Recognition of a Spiroplasma OB domain-containing protein by a nanobody

A surface that mixes carboxylates, exposed backbone and nonpolar side chains asks two things of a binder: cover the nonpolar parts, and replace the water taken from the polar ones. This site on an OB domain-containing protein from Spiroplasma is such a surface, and the binder is a nanobody. The structures and outcomes here are all computational predictions, and none is measured by experiment.

Target: MYNNNRSNNNFQRRNDDIISNVQFPIMGDKGTNFKTVNSKDGGSHDLFEFWVEDNGNEVHCIAWDDVANKLKSEFDFDNFKNIIITYKKRLNKFTEKTDYSVREFSLVA

Starting nanobody: DVQLQASGGGSVQAGGSLRLSCVASQNISNRYLLGWYRQVPGSQRERVALIQGGSILYAGSVEGRFTISRDNAKNSIYLQMNNLKPEDSAVYYCRASHRDGYWGQGTQVTVSS

Numbering is sequential along each chain and follows no antibody scheme. At the outset, the binder's Leu33 and Leu50 rest on the target's Pro25, while the binder's Arg31, Arg47 and Arg95 pair with acidic side chains. Each step modifies the parent, the best design so far.

Arginine in place of Ser55, in CDR2, likely disfavors complex formation. The serine lies against the target's Lys81 and hydrogen-bonds to Asn82. Arginine trades both contacts for a hydrogen bond to the target backbone at Ala109. Elsewhere, the binder's Arg45 gains a bond to the backbone of Asn55, and its Leu57 leaves Gln23. A long cation may be a poor neighbor for lysine, and the serine stays.

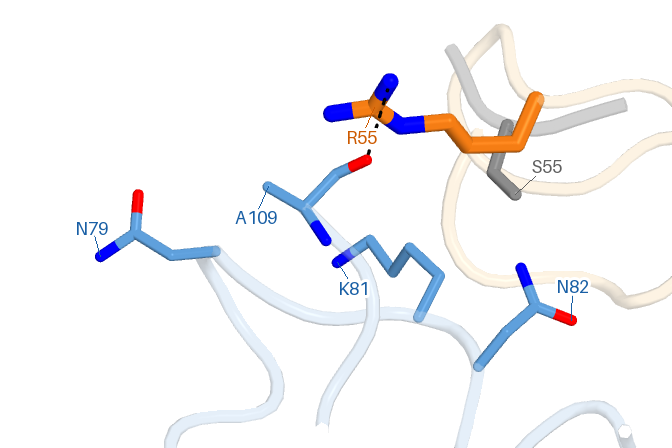
Arginine in place of Ser55 near the target's Lys81, Asn82 and Ala109, with the old side chain gray, the new one orange and target residues blue. Throughout, dashed lines are the polar contacts of just the one model drawn; the text counts only contacts that most of the models share.

If the binder is given phenylalanine in place of Leu33, it will likely bind the target much worse. This CDR1 leucine fits against the target's Pro25 and Glu53, whereas the variant has no reliable modelled pose. A rigid ring may not fit the space that a branched aliphatic chain fills. The edit is dropped.

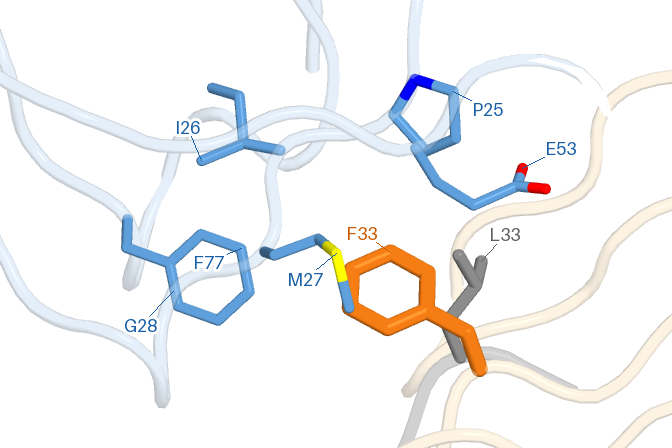
Phenylalanine in place of Leu33, with the target's Pro25, Met27 and Glu53.

In the variant with tyrosine in place of Gln52 and proline in place of Arg95, the predicted interaction is greatly weakened. Gln52, in CDR2, hydrogen-bonds to the target backbone at Ile26 and Lys81 and touches Phe77. Arg95, in CDR3, forms salt bridges with Glu53 and Glu58 and bonds to the backbone of Gly56. Tyrosine lacks the amide, and proline has neither charge nor a hydrogen-bond donor. The model cannot place this variant with confidence, and either edit could be responsible. Neither is kept.

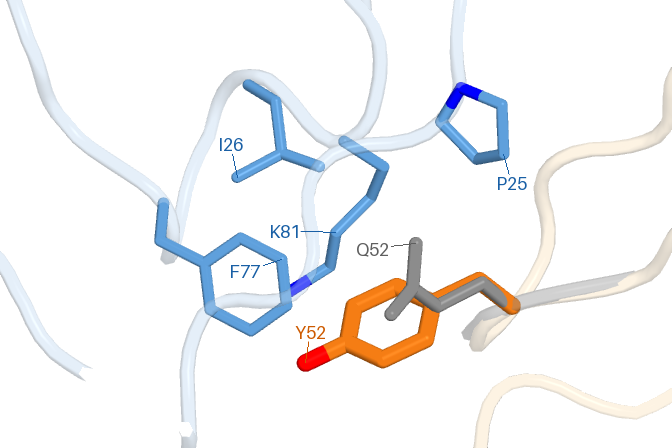
Tyrosine in place of Gln52, laid onto the parent's pose, with the target's Ile26, Phe77 and Lys81.

For methionine in place of Arg31 together with aspartate in place of Arg99, the predicted call is much worse. Arg31, in CDR1, pairs with the target's Asp29 and Asp78 and leans on Phe77; Arg99, in CDR3, bonds to Lys30 through its own backbone. No dependable pose emerges. Removing two cations and adding an anion near aspartates is a plausible cause, though the edits cannot be separated. The parent stands.

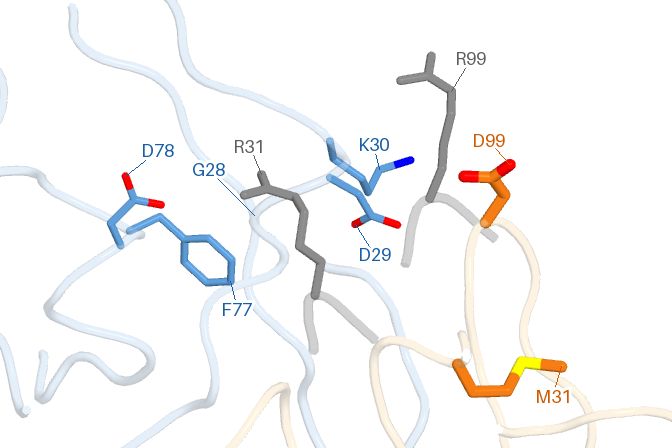
Methionine in place of Arg31 and aspartate in place of Arg99, with the target's Asp29, Lys30 and Asp78.

In the event of tyrosine in place of Leu33, affinity will probably fall sharply. Leucine's contacts with the target's Pro25 and Glu53 again give way to an uncertain pose. A hydroxyl could in principle bond to the glutamate, but the two aromatic variants fare alike, which points to the ring as the difficulty. Leucine remains.

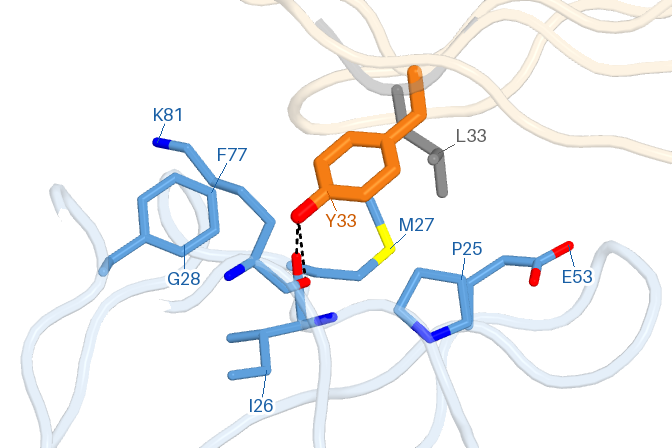
Tyrosine in place of Leu33, with the target's Pro25, Glu53 and Phe77.

Predicted binding with tryptophan in place of Tyr32 and arginine in place of His98 improves. Position 32, in CDR1, has no persistent target contact before or after. In CDR3, arginine keeps the histidine's contact with the target's Asp29 and adds a salt bridge to it. That is the visible gain, but an indirect effect of the tryptophan cannot be excluded. Both edits enter the parent.

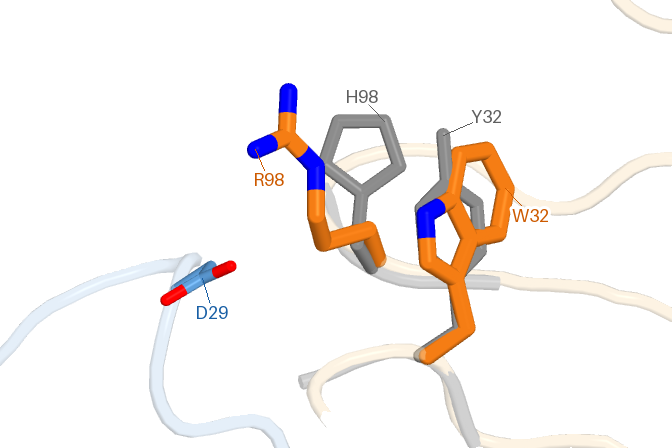
Tryptophan in place of Tyr32 and arginine in place of His98, with the target's Asp29.

Threonine in place of Ser97, in CDR3, likely disfavors complex formation. Serine only grazes the target's Met27. Threonine presses against it, while the binder's Leu57 loses contact with Asn82. Branching close to the backbone may disturb the loop, although the contacts leave the cause open. The edit is set aside.

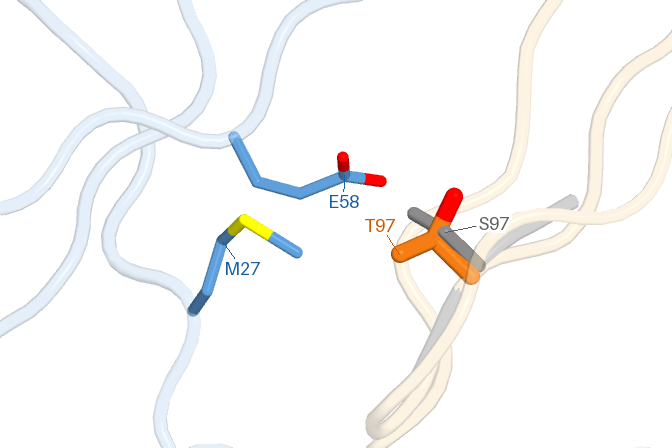
Threonine in place of Ser97, with the target's Met27 and Glu58.

If the binder is given arginine in place of Ser97, it will likely bind far worse. The target's Glu58 is nearby, yet the variant yields no trustworthy pose to compare with serine's light touch on Met27. A charged group may be costly to bury beside methionine, especially with the binder's Arg95 and Arg98 close in the same loop. The parent is unchanged.

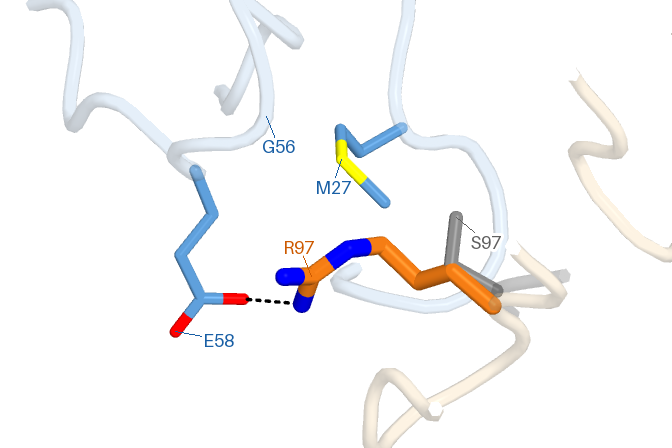
Arginine in place of Ser97, with the target's Met27, Gly56 and Glu58.

In the variant with histidine in place of Arg31, the predicted interaction is preserved. The salt bridge to the target's Asp29 becomes a hydrogen bond, and the ring settles against Asp29 and Phe77. Together these seem to compensate for the ion pair. With no clear gain, arginine is retained.

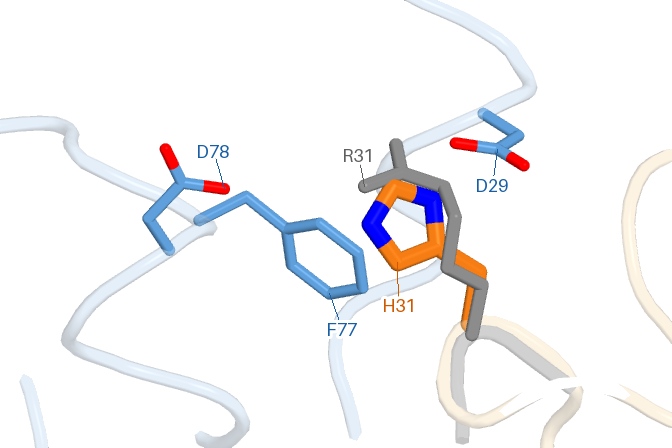
Histidine in place of Arg31, with the target's Asp29, Phe77 and Asp78.

For methionine in place of Arg98, the predicted call is worse. Methionine still lies on the target's Asp29, but the salt bridge is gone. Covering a carboxylate with a nonpolar chain may displace its water without supplying a polar partner. Arginine stays.

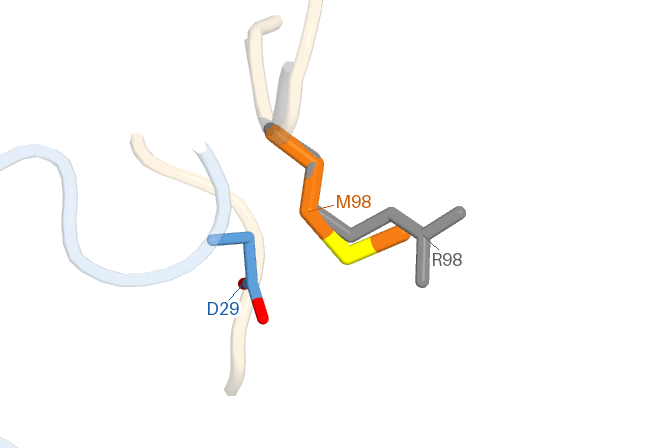
Methionine in place of Arg98, with the target's Asp29.

In the event of isoleucine in place of Leu50, in CDR2, affinity will probably increase. Both isomers rest on the target's Pro25. Nearby, the binder's Tyr37 gains packing against Glu53, its Arg45 changes how it hydrogen-bonds to Asn55, and its Leu57 leaves Asn82. Moving the branch may seat the framework slightly differently, though no single contact explains the gain. Isoleucine is carried forward.

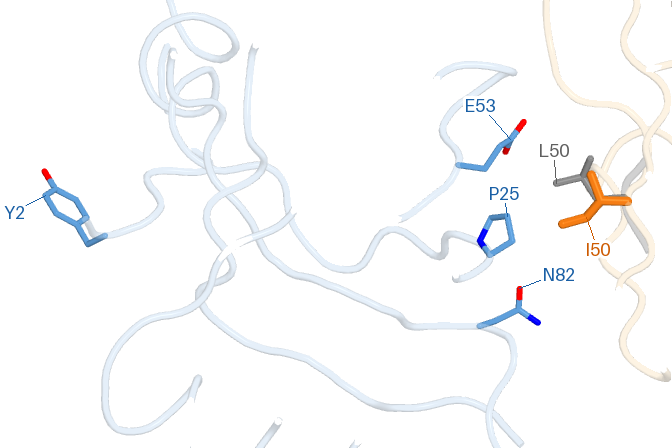
Isoleucine in place of Leu50, with the target's Pro25, Glu53 and Asn82.

Predicted binding with glutamate in place of Gln52 worsens greatly. Glutamate keeps the contact with the target's Phe77 and touches Lys81, but loses the hydrogen bond to the backbone of Ile26. The two side chains are almost the same shape, so the likely cause is chemical: an amide can donate to a backbone carbonyl, whereas a carboxylate cannot and is costly to desolvate. Glutamine remains.

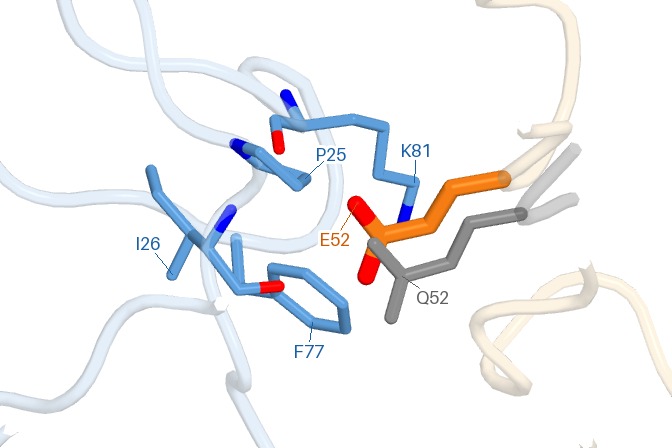
Glutamate in place of Gln52, with the target's Ile26, Phe77 and Lys81.

Histidine in place of Arg31, combined with asparagine in place of Arg95, likely disfavors complex formation strongly. In the parent, these arginines pair with the target's Asp29 and Glu58 respectively, and Arg95 also lies on Gly56 and bonds to its backbone. The variant has no convincing pose. Since the histidine alone was tolerated in an earlier parent, suspicion falls on the short, neutral asparagine or on the combination. Both are discarded.

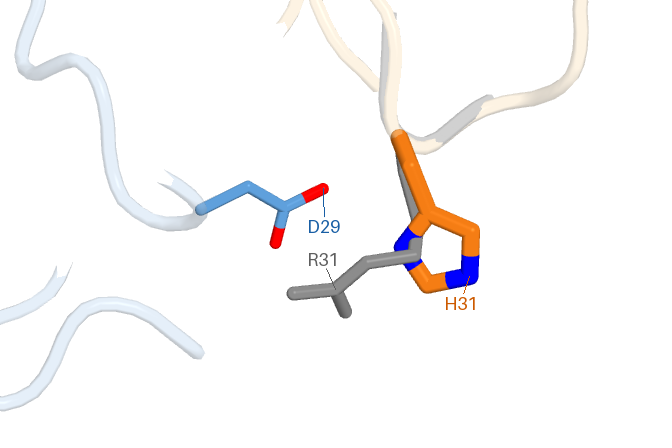
Histidine in place of Arg31, laid onto the parent's pose, with the target's Asp29.

If the binder is given glutamate in place of Arg99, it will likely bind no differently. The hydrogen bond to the backbone of the target's Asp29 disappears, but packing on that residue and the binder's main-chain bond to Lys30 survive. Those contacts presumably depend little on charge. The parent keeps its arginine.

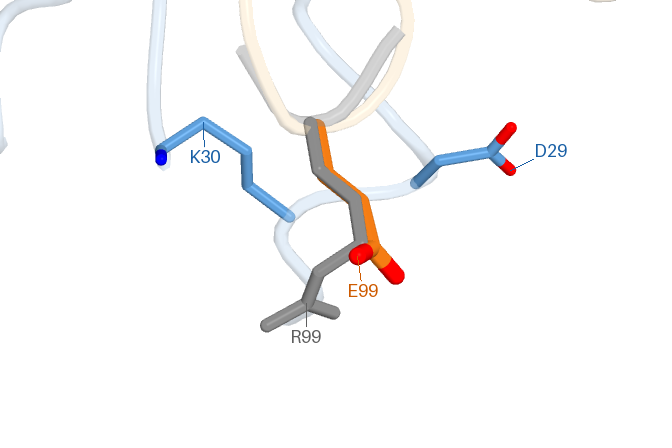
Glutamate in place of Arg99, with the target's Asp29 and Lys30.

In the variant with aspartate in place of Arg98, the predicted interaction is about the same. Aspartate loses the salt bridge and only brushes the target's Met27 and Asp29, while the binder's Arg31 gains contact with Phe77 and a salt bridge to Asp78. The bridge at position 98 thus appears replaceable. Unlike methionine, the short acid may leave Asp29 hydrated. The edit is not adopted.

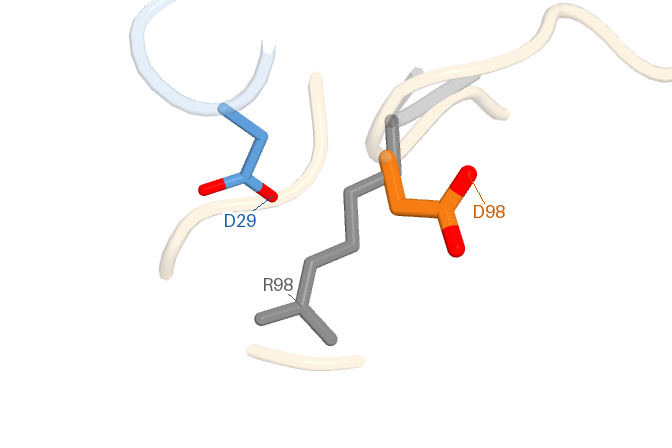
Aspartate in place of Arg98, with the target's Asp29.

For tryptophan in place of Ser97, the predicted call is better. Where serine scarcely reaches the target's Met27 and Glu58, the indole spreads over Met27, Asp29 and Lys30 and hydrogen-bonds to Glu58. The binder's Leu57 also gains Phe24, while the Ser55 bond to Asn82, the Arg95 bridge to Glu58 and the Arg99 packing on Asp29 are lost. Tryptophan seems to offer what threonine and arginine do not: a broad, neutral face bearing a donor. It is kept.

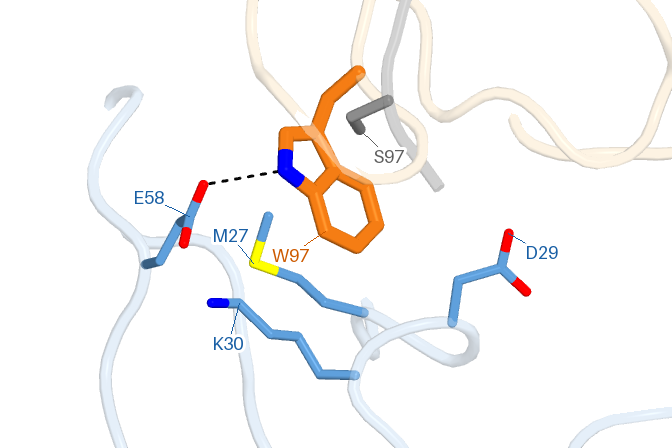
Tryptophan in place of Ser97, with the target's Met27, Asp29, Lys30 and Glu58.

The best design carries Trp32, Ile50, Trp97 and Arg98. Its predicted binding is far better than that of the start, with moderate confidence in the modelled interface.

Final nanobody: DVQLQASGGGSVQAGGSLRLSCVASQNISNRWLLGWYRQVPGSQRERVAIIQGGSILYAGSVEGRFTISRDNAKNSIYLQMNNLKPEDSAVYYCRAWRRDGYWGQGTQVTVSS

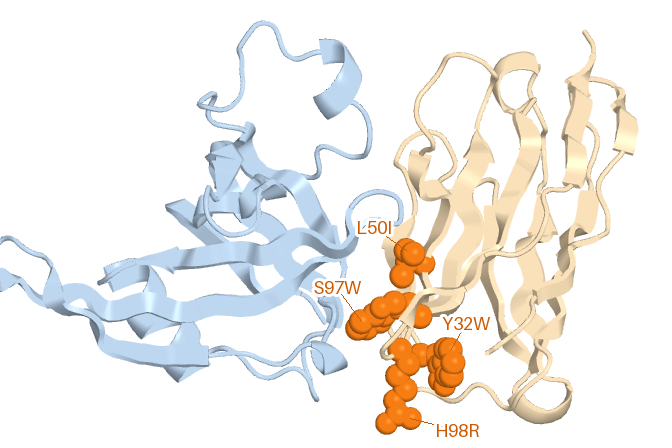
The whole final complex, with the target pale blue, the binder pale orange and the changed side chains as orange spheres.

The predictions favor aliphatic side chains around the target's Pro25, with leucine at binder position 33 and isoleucine at 50, and tryptophan at 97 to cover Met27 and bond to Glu58. They favor a neutral amide at 52 for the backbone of Ile26, serine over arginine at 55, and probably arginine at 95 against Gly56. The framework's Tyr37, Arg45, Arg47 and Trp103, never varied, hold the target's Glu53, Asn55 and Gly56 in the model. Near Asp29, charge is more negotiable: position 31 accepts arginine or histidine, and 98 and 99 each accept arginine or an acid, tested singly. The predictions argue against aromatic rings at 33, glutamate at 52, threonine or arginine at 97, and methionine at 98.